Student: A tryptophan on a loop marks this site on a bacterial TNT domain-containing protein. What makes a good partner for the surface around it?

The target: MDEAGHIIWPPNRGFAGEPKSTFLETGSRVDRYGYEGGTFVSPEGTPYLNRSLAPGTDLQPYNVYEVVKPVEVQAGEIAPWFDQPGGGLQYEFSKPINELIEDGTLRRVGP

The starting 65-residue minibinder: SVEEFLKDYSPEMRREAMRLFEKVKNFSLRKAKSFLQKSGVNPHYVDLVLDAWVVYKEEQAAANQ

Folding the sequences together gives this model.
Amino acid sequence: MDEAGHIIWPPNRGFAGEPKSTFLETGSRVDRYGYEGGTFVSPEGTPYLNRSLAPGTDLQPYNVYEVVKPVEVQAGEIAPWFDQPGGGLQYEFSKPINELIEDGTLRRVGP
Amino acid sequence: SVEEFLKDYSPEMRREAMRLFEKVKNFSLRKAKSFLQKSGVNPHYVDLVLDAWVVYKEEQAAANQ
Repeated sequence: MDEAGHIIWPPNRGFAGEPKSTFLETGSRVDRYGYEGGTFVSPEGTPYLNRSLAPGTDLQPYNVYEVVKPVEVQAGEIAPWFDQPGGGLQYEFSKPINELIEDGTLRRVGP
Repeated sequence: SVEEFLKDYSPEMRREAMRLFEKVKNFSLRKAKSFLQKSGVNPHYVDLVLDAWVVYKEEQAAANQ
């Protein structure tokens, strides 16, 4: 946080370096702390401290999604931030997750 | 509720996220995303506010059941 208590968000959309375009293949699983309004996920099981998420995010719902149709993402290593070491991978979709579920690209993995 | 979604974040983060959410709560998802991006909001903060938007819309849908 800065001197005024405001959140200082990571530069470069949270990537440690330049992300690369790649496709997630059918059967891949990714996860996220939060809801389906966002676009950032990680490979299923990425340790929380490797995600450099804003304080409090670990208390959000944990969701897993399965890739049904190959989908393009920007992929890269996560920078250290929020006093977390980073080092995990993040994938950034070009569309909100709920749109990808509605068009059949992703499905929510339930119990 | 949106308030419950944000409750575990810092007071400053809750206040700003709520302020941004209130500006976009009656927009479509696409318009909300575009508005926040054009406003220069960090992509991860856009992510958070759009999750709040989804929570709000799901709450409204449930209220109509």

Tutor: Mutating the binder offers clues. Every structure and outcome here is computed, with no laboratory measurement behind it.

Student: Take aspartate in place of Glu12, valine in place of Leu29 and lysine in place of Asn42. Glu12 grazes the target, Leu29 meets its Pro96 and Asn98, and Asn42 its Trp9 and Pro10. Is affinity enhanced?

Tutor: No, predicted affinity is greatly diminished. No reliable pose emerges, and we cannot single out one mutation.

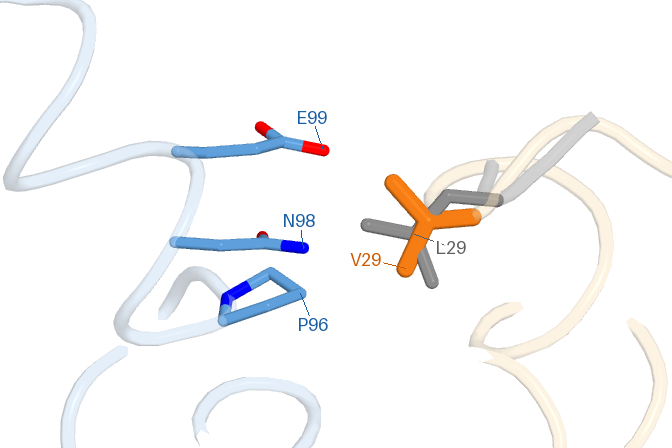
Valine in place of Leu29 near target Pro96, Asn98 and Glu99, with old side chains gray, new ones orange and target residues blue. Each close-up shows one of several predicted models, with close polar atoms joined by dashes; the discussion ignores those that don't recur across predictions.

Student: Does alanine in place of Tyr45, which rests on target Trp9, improve binding?

Tutor: Yes, predicted binding improves greatly, making this the parent, our best design so far. Alanine still touches Trp9, while binder Glu16 gains a hydrogen bond to it and His44 reaches target Pro10. Less bulk probably lets the neighbours settle closer.

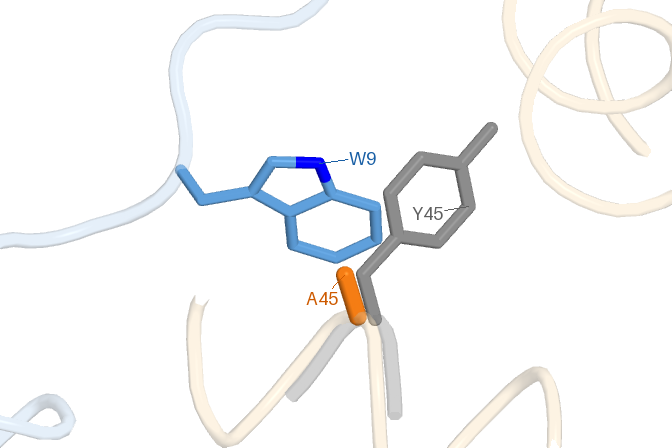
Alanine in place of Tyr45, beside target Trp9.

Student: Characterise tyrosine in place of Leu29, which lies against target Pro96.

Tutor: Very unfavourable in the prediction. Tyrosine keeps Pro96 and hydrogen-bonds to the target's Gly37 backbone, but binder Arg30 loses its salt bridge to Glu99 and Lys33 leaves Pro96. The ring may crowd them.

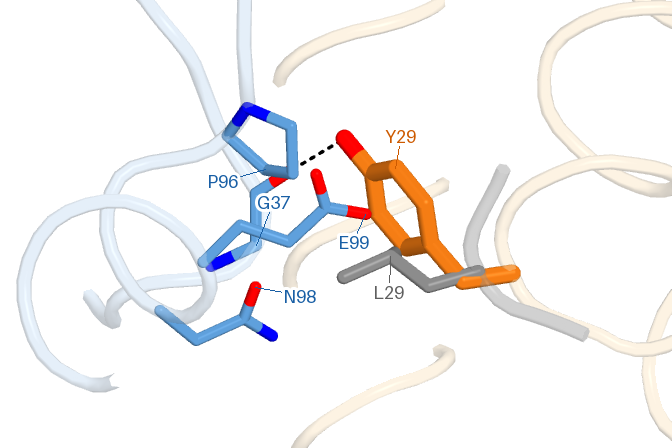
Tyrosine in place of Leu29, with target Gly37, Pro96, Asn98 and Glu99.

Student: Both Asp47 and Asp51 pair with target Arg32, and Leu50 covers its Gly37. What would you expect from asparagine in place of Asp47, threonine in place of Leu50 and phenylalanine in place of Asp51?

Tutor: Much weaker binding, with no dependable pose. Removing both negative charges from the arginine is a plausible cause, though threonine may contribute.

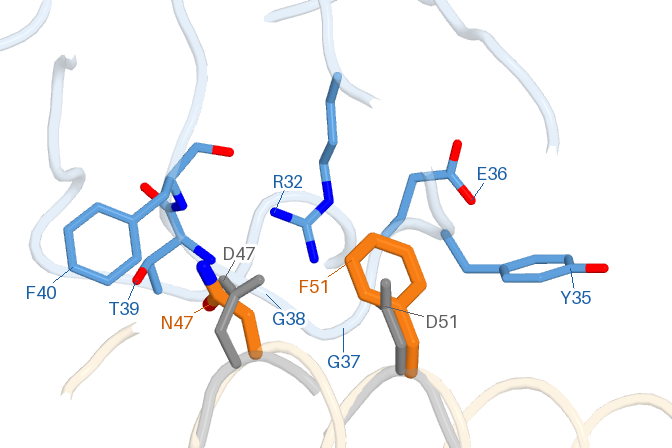
Asparagine in place of Asp47 and phenylalanine in place of Asp51, overlaid on the parent's pose by target Arg32 and Tyr35 to Phe40.

Student: Consider asparagine in place of Asp8, isoleucine in place of Met13 and arginine in place of Lys33. On the target, Asp8 touches Leu59; Met13 touches Ile7, Trp9 and Ala54; Lys33 touches Pro96. Is affinity enhanced?

Tutor: Yes, predicted affinity rises, and all three carry forward. Asparagine keeps Leu59, isoleucine keeps only Ile7, and arginine adds a hydrogen bond to the target's Ser94 backbone. That bond could help, but the credit cannot be divided.

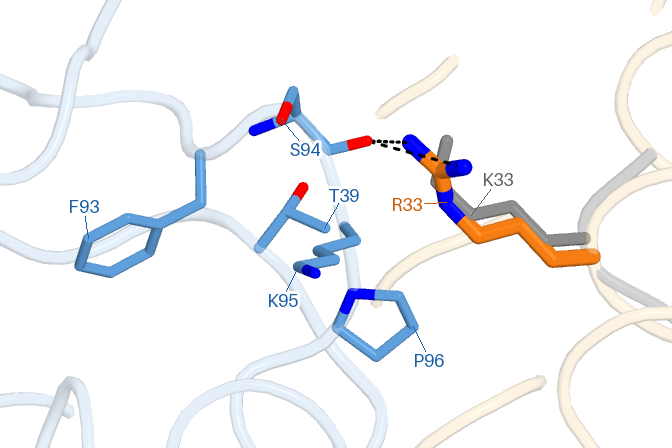
Arginine in place of Lys33, near target Thr39 and Phe93 to Pro96.

Student: Arg30 forms a salt bridge with target Glu99. Does lysine in place of Arg30 improve binding?

Tutor: No, predicted binding is on a par, so arginine stays. Lysine hardly reaches Glu99, suggesting that this bridge adds little.

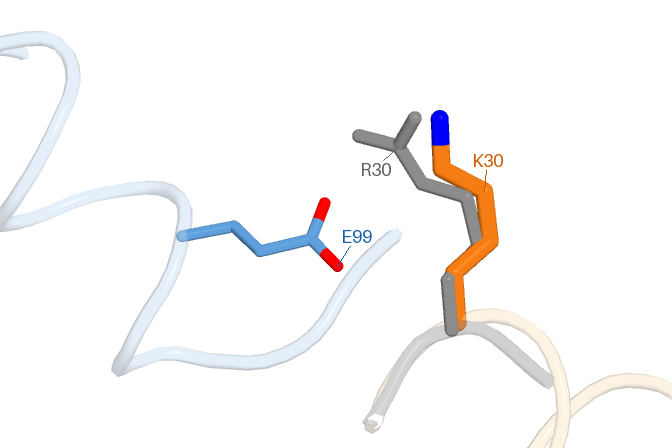
Lysine in place of Arg30, near target Glu99.

Student: Characterise alanine in place of Asn8, glutamate in place of Asp47 and asparagine in place of Asp51. Asn8 touches target Leu59, and both aspartates bond to its Arg32 and nearby backbone.

Tutor: Binding is predicted to suffer badly. Alanine touches target Gly56 and Leu59, and glutamate keeps the salt bridge. Asparagine loses its bridge and the hydrogen bonds to Gly37 and Gly38. Precise geometry and charge may both matter, though nothing is isolated here.

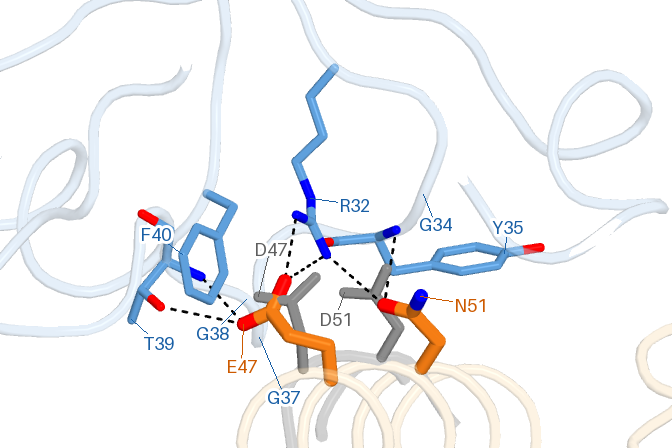
Glutamate in place of Asp47 and asparagine in place of Asp51, by target Arg32, Tyr35 and Gly37 to Phe40.

Student: What about leucine in place of Phe5, leucine in place of Tyr9 and serine in place of Asp47? Phe5 meets target Tyr35 and Gln60, Tyr9 covers Ala54 to Thr57 and Gln60, and Asp47 pairs with Arg32.

Tutor: I would expect much weaker binding. Leu5 loses Tyr35, Leu9 touches only Gly56, and serine gives up the salt bridge. All three smaller side chains shed contacts, so each may contribute.

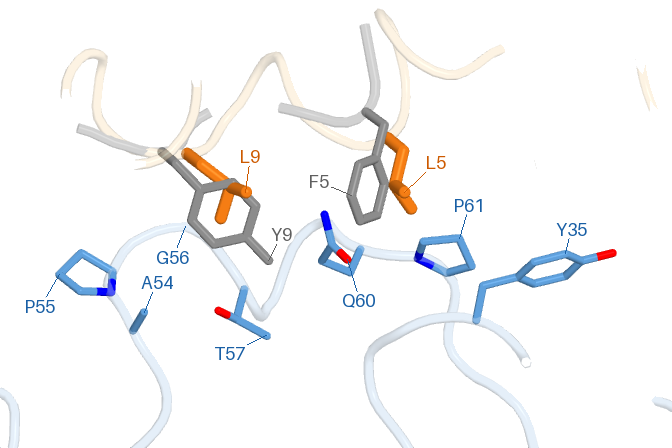
Leucine in place of both Phe5 and Tyr9, near target Tyr35, Ala54 to Thr57, Gln60 and Pro61.

Student: Arg33 hydrogen-bonds to target Ser94 and leans on Pro96. Does phenylalanine in place of Arg33 enhance affinity?

Tutor: Yes, predicted affinity is enhanced, and this becomes the parent. The ring spreads over target Thr39, Ser94, Lys95 and Pro96. Broader packing seems to outweigh the lost hydrogen bond, and aromatic rings often suit proline.

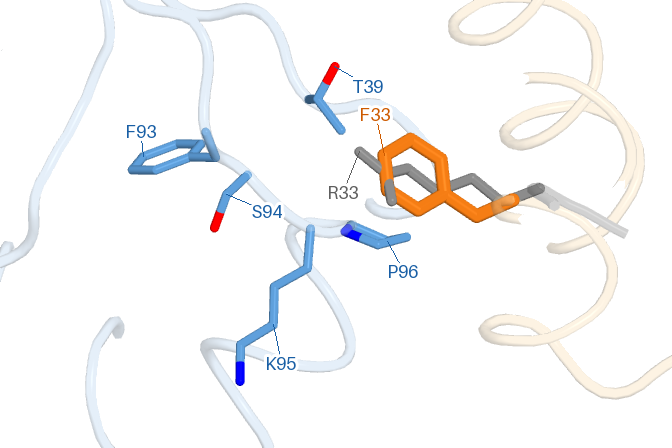
Phenylalanine in place of Arg33, with target Thr39 and Phe93 to Pro96.

Student: Asp47 bonds to target Arg32 and the backbone of Thr39 and Phe40. Does leucine in place of Asp47 improve binding?

Tutor: No, predicted binding declines sharply. Leucine sits against target Gly38, Thr39 and Phe40 but makes none of those bonds, probably leaving polar groups unsatisfied.

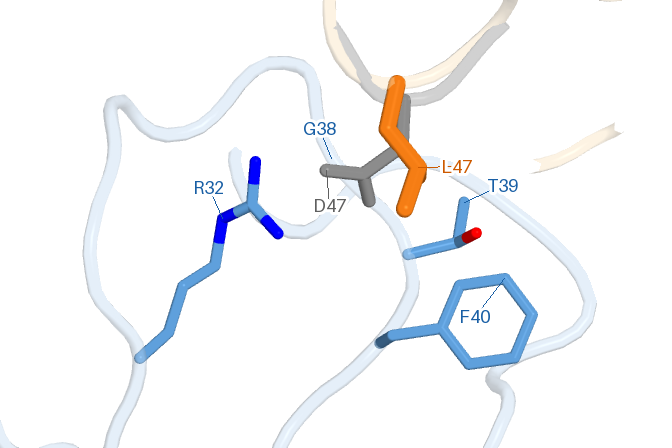
Leucine in place of Asp47, by target Arg32 and Gly38 to Phe40.

Student: Characterise tyrosine in place of Asp47, facing those same partners.

Tutor: Strongly unfavourable, by prediction. Tyrosine hydrogen-bonds to target Thr39 and Glu92, which apparently cannot replace the salt bridge and backbone bonds.

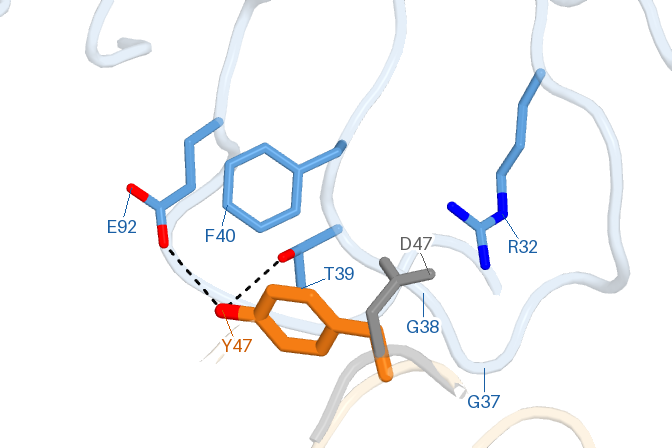
Tyrosine in place of Asp47, by target Arg32, Gly37 to Phe40 and Glu92.

Student: Asp51 bonds to target Arg32 and the backbone of Tyr35, Gly37 and Gly38. What might tyrosine in place of Asp51 do?

Tutor: Probably weaken binding severely, as the model finds no convincing pose. A bulky neutral ring seems ill suited to a loop that cradles a small carboxylate.

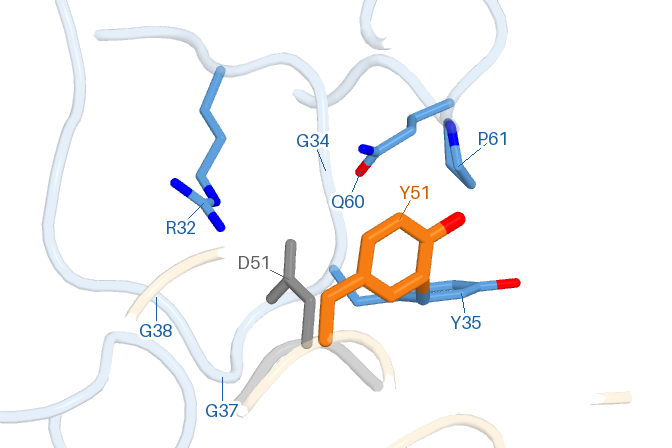
Tyrosine in place of Asp51, near target Arg32, Tyr35, Gly37 and Gly38.

Student: Does leucine in place of Ala45, against target Trp9, enhance affinity?

Tutor: No, predicted affinity is diminished. Leucine touches Trp9, but binder Leu48 loses that contact and His44 leaves target Arg13. As with tyrosine, bulk here seems to obstruct the neighbours.

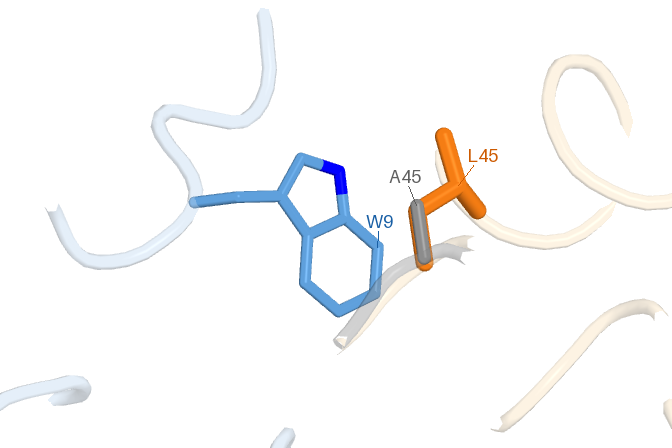
Leucine in place of Ala45, beside target Trp9.

Student: Leu50 covers target Gly37. Does alanine in place of Leu50 improve binding?

Tutor: No, computed binding declines. Alanine still touches Gly37, but binder Phe33 loses target Ser94 and Lys95. Leucine may help support that ring.

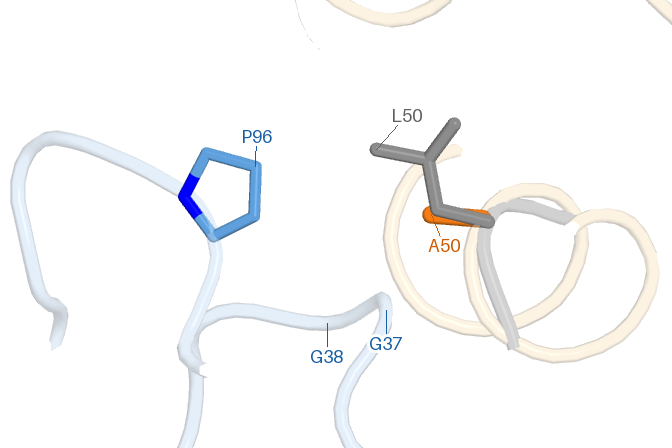
Alanine in place of Leu50, with target Gly37, Gly38 and Pro96.

Student: Characterise aspartate in place of Asn42, which touches target Trp9 and hydrogen-bonds to the Pro10 backbone.

Tutor: Predicted binding suffers greatly. Trp9 contact remains, but the Pro10 bond goes, as does binder Glu16's bond to Trp9. The likely reason is that proline's backbone carbonyl needs a donor, which asparagine supplies and aspartate lacks.

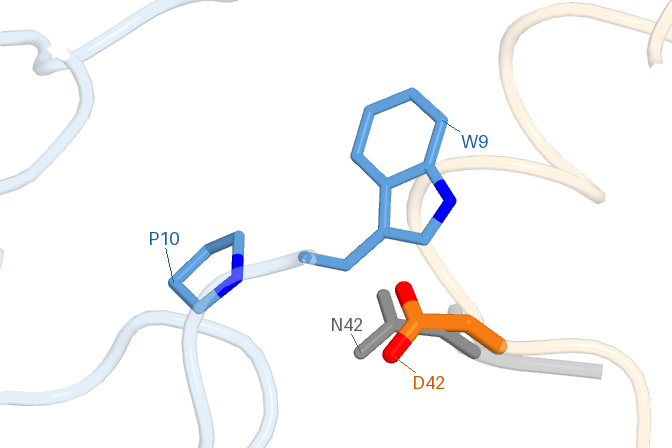
Aspartate in place of Asn42, beside target Trp9 and Pro10.

Student: Tyr9 covers target Ala54 to Thr57 and Gln60, hydrogen-bonding to Thr57. What would tryptophan in place of Tyr9 do?

Tutor: Probably weaken binding a great deal. Tryptophan touches the same residues, but the Thr57 bond disappears, along with binder Phe5's backbone bond to Gln60. Tyrosine's hydroxyl and narrower ring seem to fit better.

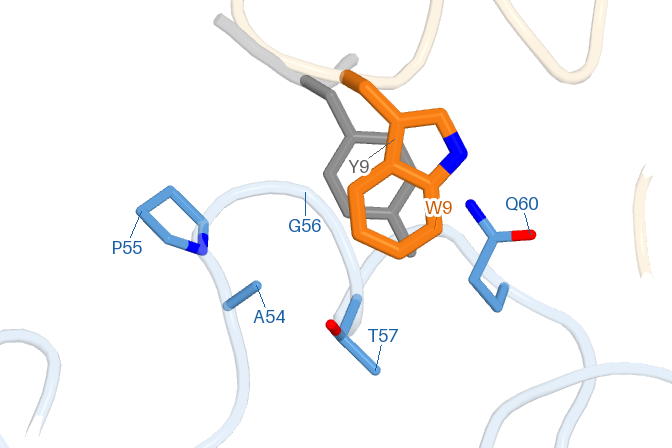
Tryptophan in place of Tyr9, with target Ala54 to Thr57 and Gln60.

Student: Which design comes out best?

Tutor: The one carrying Asn8, Ile13, Phe33 and Ala45. Its modelled interface is confident, and it is predicted to bind far better than the start.

Its sequence: SVEEFLKNYSPEIRREAMRLFEKVKNFSLRKAFSFLQKSGVNPHAVDLVLDAWVVYKEEQAAANQ

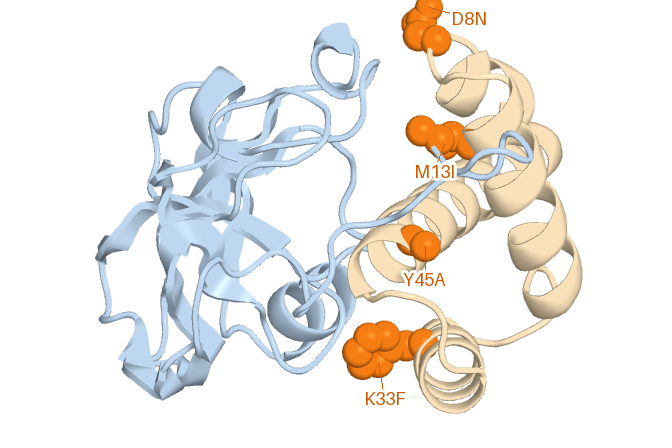
The final complex, with the target pale blue, the binder pale orange and side chains that differ from the start as orange spheres.

Student: So what does this target want?

Tutor: The predictions favour aspartates at binder positions 47 and 51, pairing with target Arg32 and the backbone from Tyr35 to Phe40. Around target Trp9, they favour a hydrogen-bond donor, asparagine, at 42 and a small residue at 45. They prefer tyrosine at 9 to reach target Thr57, phenylalanine at 33 against its Pro96, and leucine at 29 and 50. Position 30 accepts arginine or lysine. They argue against neutral replacements for either aspartate, an acid at 42, trimming Leu50, and extra bulk at 9, 29 or 45.